# Tuning a minibinder against Vps28

The target is vacuolar protein sorting-associated protein 28 (Vps28) from Basidiomycota: MDHPAALHRIQVGVPATVEHSSEAGPETAKWVAETTQWFITFADALKLGMRAKDQLHPHLQELVTSYARFKGSKDWEGRSKMVGWLITLNGMKASEQLTEEQVRQLSFDIEHAYGEFLRSLSSKEDHS

The starting design is a 63-residue minibinder: MSEEERERFVEIGARRFREFLERTKSPDVAARAFLDLIRNSRNRRFLYLIANLFLEYLERKQQ

Structure prediction before any mutation:
Amino acid sequence: MDHPAALHRIQVGVPATVEHSSEAGPETAKWVAETTQWFITFADALKLGMRAKDQLHPHLQELVTSYARFKGSKDWEGRSKMVGWLITLNGMKASEQLTEEQVRQLSFDIEHAYGEFLRSLSSKEDHS
Amino acid sequence: MSEEERERFVEIGARRFREFLERTKSPDVAARAFLDLIRNSRNRRFLYLIANLFLEYLERKQQ
Repeated sequence: MDHPAALHRIQVGVPATVEHSSEAGPETAKWVAETTQWFITFADALKLGMRAKDQLHPHLQELVTSYARFKGSKDWEGRSKMVGWLITLNGMKASEQLTEEQVRQLSFDIEHAYGEFLRSLSSKEDHS
Repeated sequence: MSEEERERFVEIGARRFREFLERTKSPDVAARAFLDLIRNSRNRRFLYLIANLFLEYLERKQQ
């Protein structure tokens, strides 16, 4: 294994550029791209002042659906938090708005989940 | 770094990634490049732009 990147077509080394684990394939990269866009879109919706169930629920549903496709996500704390928020939103009436405290907590939970997601892409592959 | 400089780096980086994708025939190579960029940036506008470019690339390859 003296030539990590050069010797393995699939993965190596280094992951050099290299990580050929499940995240290296085009299907996995597609899900990373989609999930990244949904996180940013949802965070922006909160910053723009969206508070009502009918404004937030569709975006959070898409985010959670995309996020859950990653098999490793089953154990991520952020996934559990986002699913909890879906349950909360499902119990609300369409025009009902989250309180300021709920928005603050939701924003924190989304940022935490996004950080967890990004770290999972880096730490598993980092051979420094 | 000023906001203007940061925005210019974002625009240059996104343009270079688009040009790379236009030349790249292998989806596996494109995926690795995309993932490297995602791991190496914290700028959310840049991340959104390269994610969009990669998704467009994959759509073109489905045809």

The site is a mostly helical surface of the target, running from Pro26 to Thr41 and extending onto a second stretch from Glu111 to Ser122. The binder's second helix lays Phe34 and Leu35 against target Ala29 and Val32. Its third helix lines up Tyr48, Ala51, Phe54, Leu55 and Leu58 along the target between Ala29 and Ile40, while binder Arg44 forms a salt bridge with target Glu111.

All structures and binding effects here are predictions from modeled interfaces, not measurements. Each candidate is built on the running best and compared with it, beginning with the starting design.

## 1. Y48F+A51R

Per the model, Y48F+A51R probably impairs recognition of the target severely. Binder Tyr48 originally touches target Gln37 and Ile40, with a backbone hydrogen bond to Gln37, and Ala51 sits against target Ala33 and Gln37. The candidate has no reliable pose from which to read new contacts. A long, charged arginine may not fit where a methyl group did, though neither substitution is tested alone.

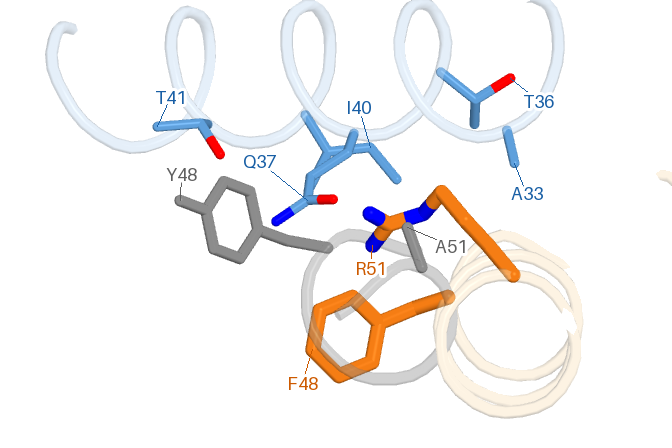
A51R and Y48F near target Ala33, Gln37 and Ile40, with old side chains in gray, new ones in orange and target residues in blue. In every panel, a dashed line is a polar contact in that particular model; only those that persist from model to model count as bonds in the text.

## 2. F34L+D36E

The predicted change in binding for F34L+D36E is negligible. Binder Phe34 covers target Ala29, Val32 and Ala33, whereas the smaller leucine reaches only Ala29. Binder Asp36 has no stable partner, but the longer glutamate finds a salt bridge with target Arg9. The gain may offset the loss, or both may matter little. The starting design stays.

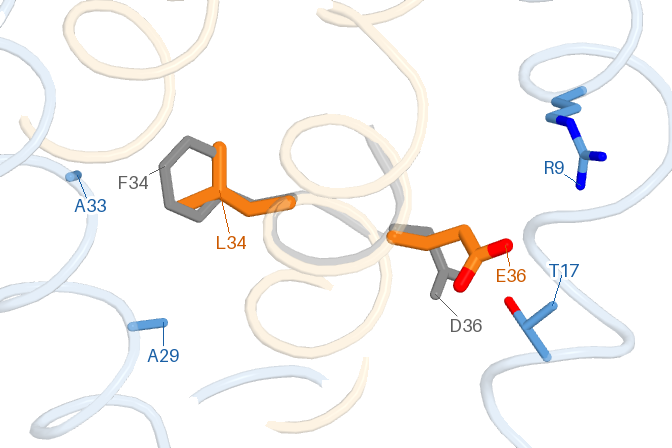
F34L and D36E near target Arg9, Ala29 and Ala33, with the old binder overlaid on the new pose.

## 3. Y48F+L55F

In the calculations, Y48F+L55F appears to compromise binding badly. Binder Phe48 keeps the tyrosine's contacts, including the backbone hydrogen bond. Phe55 retains the leucine's contacts with target Lys30, Ala33 and Glu34 and adds Gln37. Elsewhere, binder Asn52 gains a hydrogen bond to target Gln37, and binder Asp28 leaves target Pro26. These contacts do not explain so large a drop, although a rigid ring at 55 might seat the helix less well. The pair is dropped.

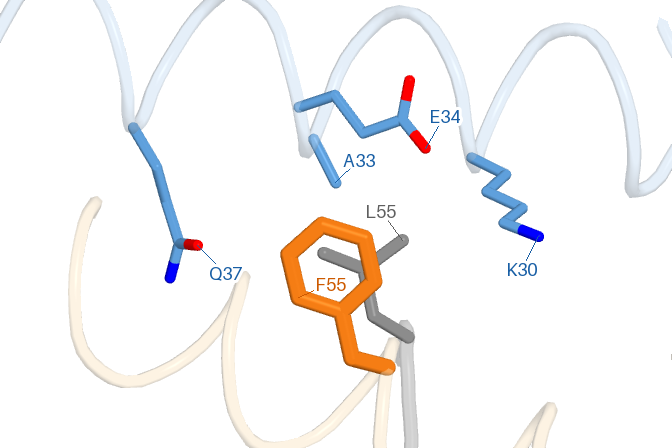
L55F beside target Lys30, Ala33, Glu34 and Gln37.

## 4. L35F+L55H

Modeling suggests that with L35F+L55H the binder loses much of its affinity. Phe35 keeps the leucine's contacts with target Ala29 and Val32 and adds Thr28. His55, however, only grazes target Lys30 and Glu34 and no longer meets Ala33. Binder Asn52 gains a hydrogen bond to target Gln37 while binder Tyr48 loses its own. A polar ring may be a poor replacement for leucine's nonpolar surface, but Phe35 could share the blame. Neither is kept.

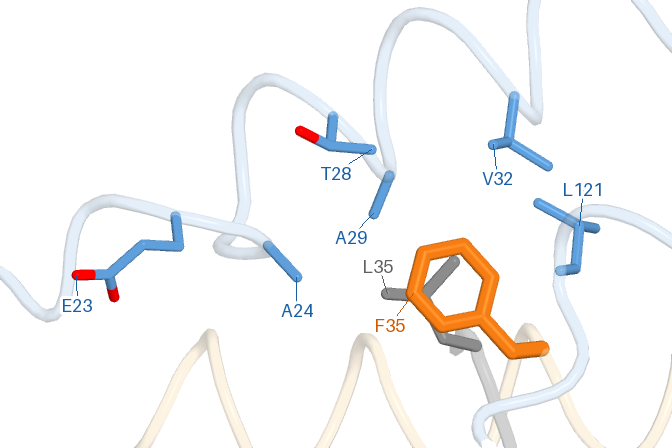
L35F among target residues including Thr28, Ala29 and Val32.

## 5. R39S+F54R

According to the model, R39S+F54R probably weakens recognition sharply. Binder Arg39 originally lies against target Leu121 and Ser122, and Phe54 against target Ala29. The model cannot place this candidate with confidence. Shortening one side chain and putting a charge on the other plausibly removes nonpolar packing at two separate spots. The starting design remains the running best.

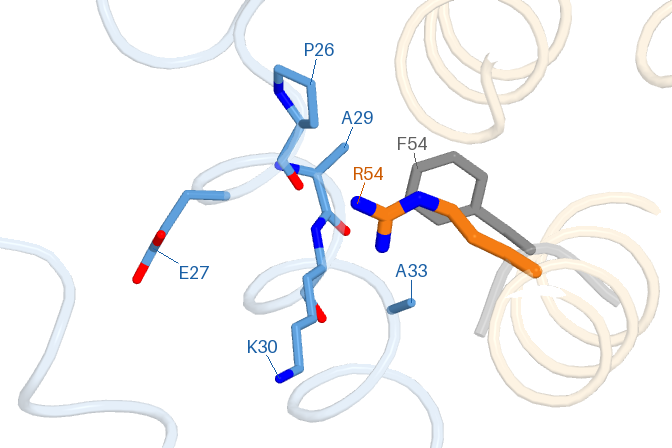
F54R near target Pro26, Ala29 and Lys30, with the variant overlaid on the earlier design's pose.

## 6. R32A+D36S

For R32A+D36S, computed binding is essentially unchanged. Binder Arg32 only brushes target Thr17, Asp36 has no lasting contact, and neither replacement finds a partner. The pose shifts, but these two charges seem to contribute little. The pair is not adopted.

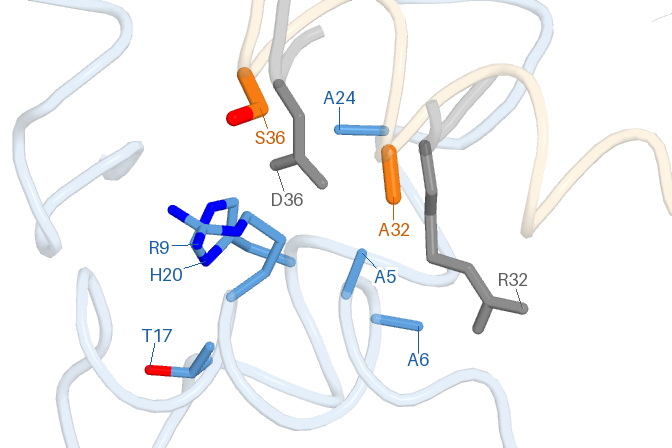
R32A and D36S near target Arg9, Thr17 and His20.

## 7. I38L+R39I

In the calculations, I38L+R39I appears to boost binding. Binder Ile38 only skims target Val32, Thr36, Leu118 and Leu121, whereas Leu38 settles against Thr36. Ile39 keeps the arginine's contacts with target Leu121 and Ser122, and binder Phe34 loses its contact with target Ala29.

Leucine branches farther from the backbone than isoleucine, which may improve the fit at 38. Isoleucine at 39 offers target Leu121 a nonpolar neighbor with no charge to accommodate. Either could account for the gain, and both enter the new running best.

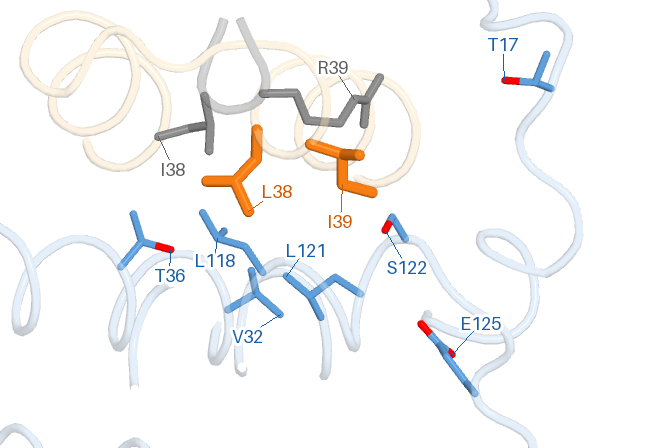
R39I and I38L near target Thr36, Leu118, Leu121 and Ser122.

## 8. R16F+L38F

Modeling suggests that R16F+L38F costs the binder a great deal of affinity. Binder position 16 stays clear of the target before and after. Phe38 extends beyond the leucine's contact with target Thr36 to Val32, Phe117, Leu118 and Leu121, and binder Phe34 regains target Ala29. Yet binder Tyr48 loses its backbone hydrogen bond to target Gln37, and binder Ala51 loses contact with that same residue.

The larger ring may prop the third helix away from the target, though an indirect effect of Phe16 is possible. A side chain can touch more residues while the whole interface suffers. The pair is dropped.

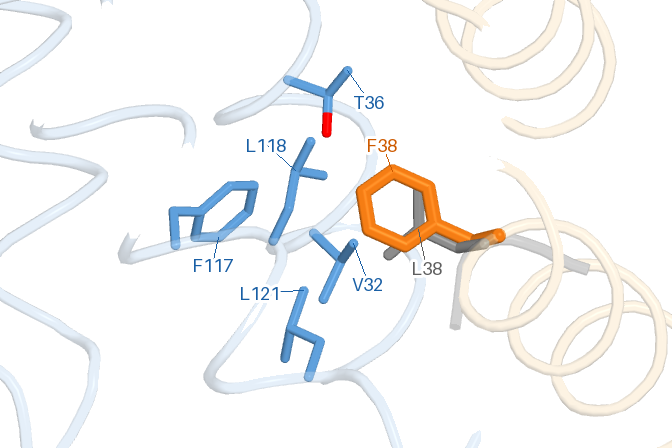
L38F among target Val32, Thr36, Phe117, Leu118 and Leu121, with the old binder overlaid on the new pose.

## 9. S41A+R44H

Per the model, S41A+R44H probably leaves recognition intact. Binder position 41, in a loop, makes no stable contact either way. In the running best, Arg44 lies on target Ile40 and Tyr114 and pairs with Glu111. His44 keeps only Ile40 of these but hydrogen bonds to target Asp44, while binder Leu47 comes to rest on Tyr114. The new contacts may compensate for the lost salt bridge. The running best stands.

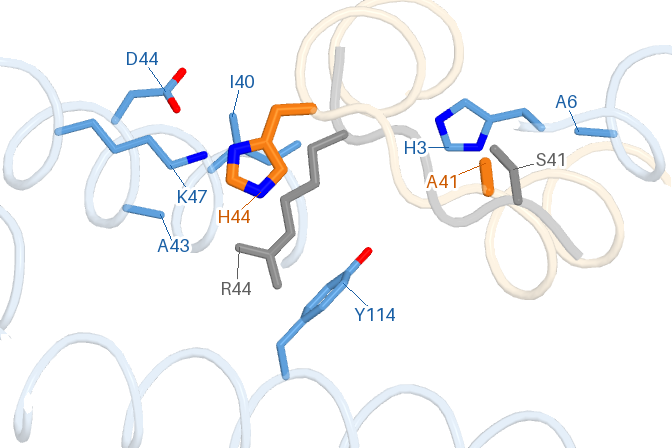
R44H and S41A near target Ile40, Asp44 and Tyr114.

## 10. R44K+L47H

The predicted change for R44K+L47H is an increase in binding. Binder Lys44 preserves the arginine's packing on target Ile40 and Tyr114 and its salt bridge with Glu111. Binder Leu47 makes only glancing contact with target Thr36, Ile40 and Tyr114, whereas His47 both rests against Tyr114 and hydrogen bonds to it. Binder Leu38 loses its contact with target Thr36.

Histidine suits a tyrosine neighbor because it offers a flat ring and hydrogen-bonding nitrogens. That is a plausible source of the gain, but the lysine may also contribute. Both are carried forward in the new running best.

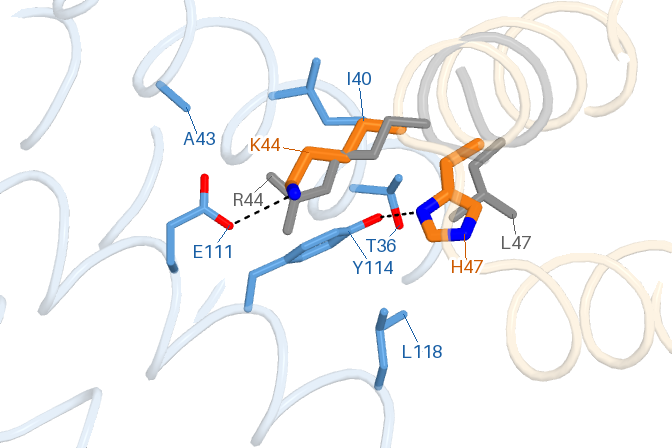
R44K and L47H near target Ile40, Glu111 and Tyr114.

## 11. R32N+N40Q

In the calculations, R32N+N40Q appears neutral for binding. Binder Arg32 now lies against target Val18, a contact the shorter asparagine gives up. Neither amide at binder position 40 engages the target. The Val18 contact seems dispensable, and the running best is unchanged.

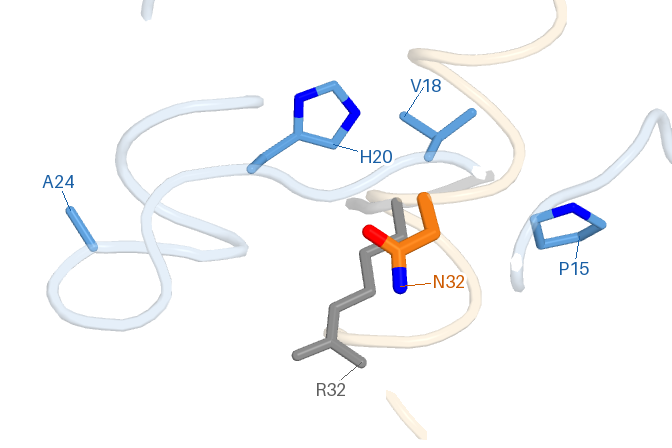
R32N near target Pro15, Val18, His20 and Ala24.

## 12. D36S+Y48F

Modeling suggests that with D36S+Y48F the binder retains its affinity. Binder position 36 remains without a partner. Phe48 sits on target Gln37 and Ile40 as the tyrosine does, but the backbone hydrogen bond to Gln37 disappears. Ring packing seems sufficient here, which points toward the accompanying substitutions as the trouble in candidates 1 and 3, although those use an earlier background. Neither change is kept.

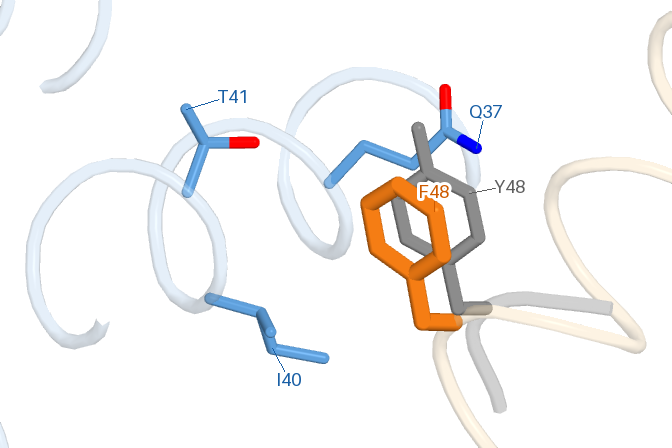
Y48F beside target Gln37, Ile40 and Thr41.

## 13. G13N+A33E

According to the model, G13N+A33E probably makes little difference to recognition. Neither binder Gly13, in the first helix, nor Ala33 has a stable target contact. Asn13 adds none, and Glu33 just grazes target Ile10. The pose moves without a clear benefit, so the running best stays.

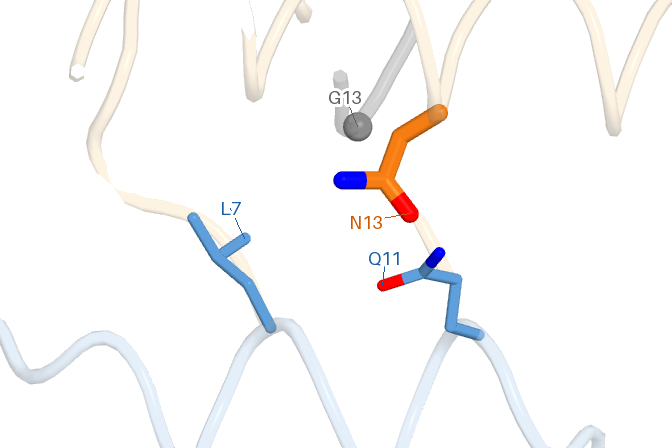
G13N near target Leu7 and Gln11.

## 14. N40Q+Y48F

Predicted binding holds steady with N40Q+Y48F. Binder Gln40, like the asparagine, has no lasting partner. Phe48 again keeps the packing on target Gln37 and Ile40 without the backbone hydrogen bond. Seeing this alongside a different second substitution strengthens the inference that the hydroxyl is optional. The pair is not adopted.

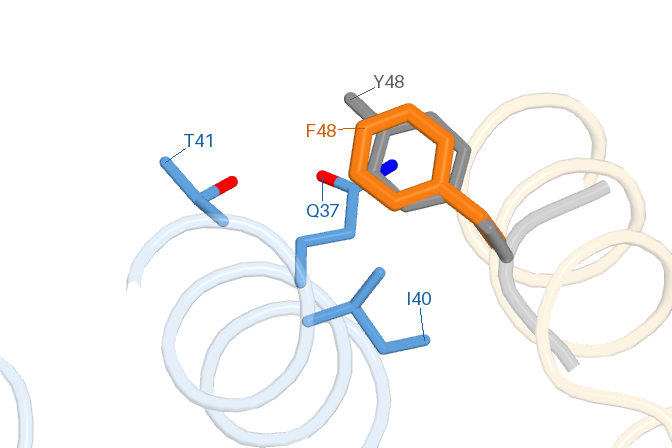
Y48F with target Gln37, Ile40 and Thr41.

## 15. G13M+A33K

In the calculations, G13M+A33K appears neither to help nor to hurt binding. Both binder positions lack stable target contacts before and after, although the pose shifts. With either charge tolerated at 33 and larger residues tolerated at 13, these positions seem to have little influence on recognition. The running best is retained.

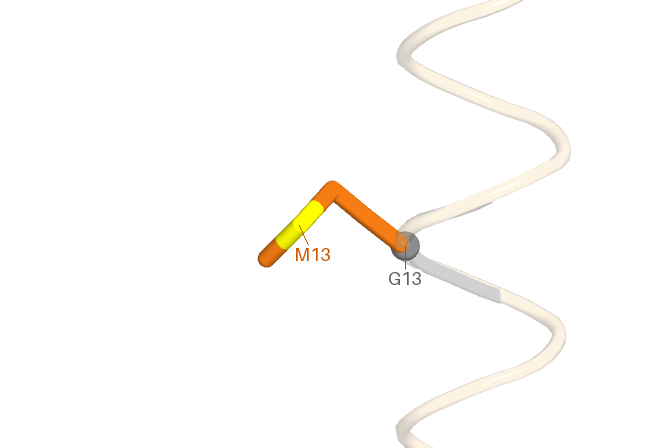
G13M with the old binder overlaid on the new pose and no target residue close enough to draw.

## 16. P27E+L55V

Modeling suggests that affinity is preserved with P27E+L55V. Binder Glu27 touches target Pro26 just as the proline does. Val55 keeps target Lys30 but gives up the leucine's contacts with Ala33 and Glu34. Its binder neighbors adjust: Ala51 trades target Gln37 for Thr36, Asn52 hydrogen bonds to Gln37, and Phe54 reaches Lys30. A smaller aliphatic residue may leave room for adjustments that the rings in candidates 3 and 4 do not. The running best stands.

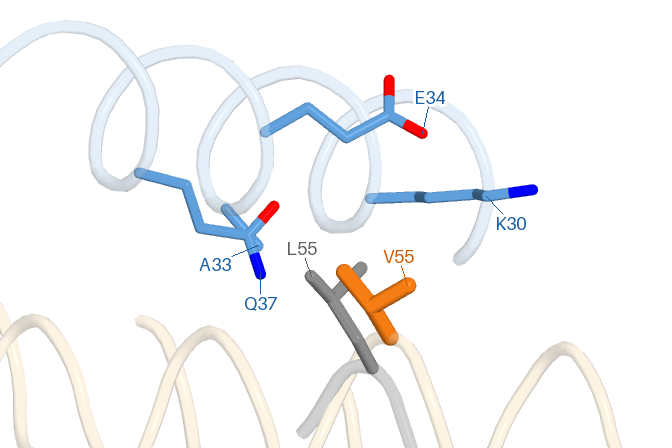
L55V beside target Lys30, Ala33, Glu34 and Gln37.

## 17. R6K+R42Q

Per the model, R6K+R42Q probably leaves recognition as it is. Binder Arg6, in the first helix, and Arg42, in a loop, have no stable target contacts, and their replacements make none. Neither is carried forward.

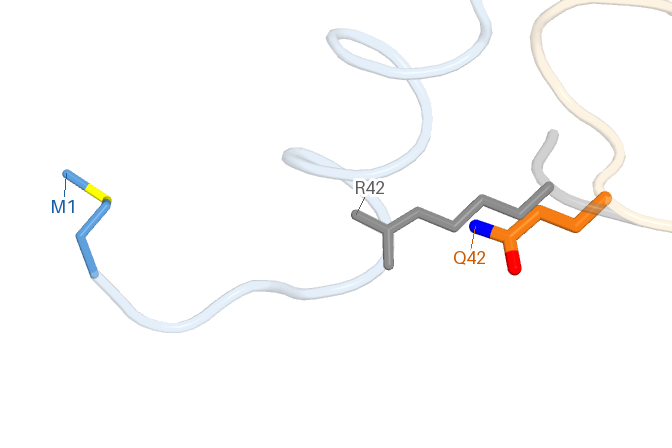
R42Q near target Met1.

## What this target wants from a binder

The best design overall is candidate 10, which carries I38L+R39I+R44K+L47H and is predicted to bind better than the start, with a confidently modeled interface: MSEEERERFVEIGARRFREFLERTKSPDVAARAFLDLLINSRNKRFHYLIANLFLEYLERKQQ

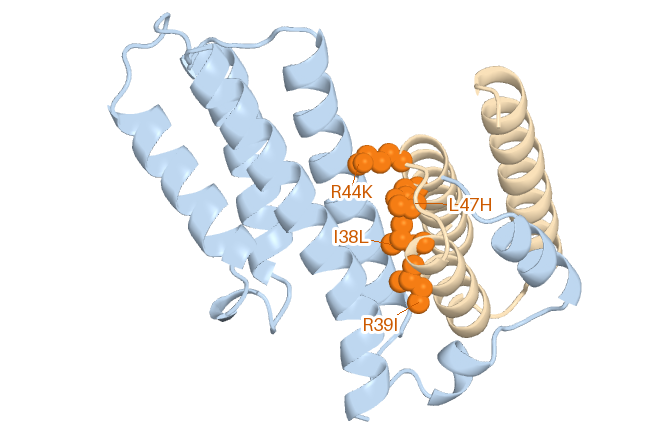
The final complex, with the target in pale blue, the binder in pale orange and side chains that differ from the start as orange spheres.

The predictions favor a largely nonpolar face along the target helix from Ala29 to Ile40. Binder Phe34 and Leu35 cover target Val32 and its neighbors, with leucine tolerated at 34. The third helix supplies an aromatic ring at 48, either tyrosine or phenylalanine, a small Ala51 against target Ala33 and Gln37, and Phe54 against Ala29. Binder Leu55 and Leu58 meet target Lys30, with valine tolerated at 55.

On the target's second stretch, the predictions favor medium-sized aliphatic side chains, with binder Leu38 ending up against Leu118 and Ile39 against Leu121. Nearby, they favor polar partners that also pack, with binder Lys44 pairing with target Glu111 and His47 hydrogen bonding to target Tyr114.

They disfavor candidates with arginine at binder position 51 or 54, serine at 39, phenylalanine at 35 or 38, or a ring at 55, though each warning comes from paired substitutions. Changes tried at binder positions 6, 13, 27, 32, 33, 36 and 40 to 42 have little predicted effect. Overall, the models favor side chains sized to their space over ones that simply touch more of the target.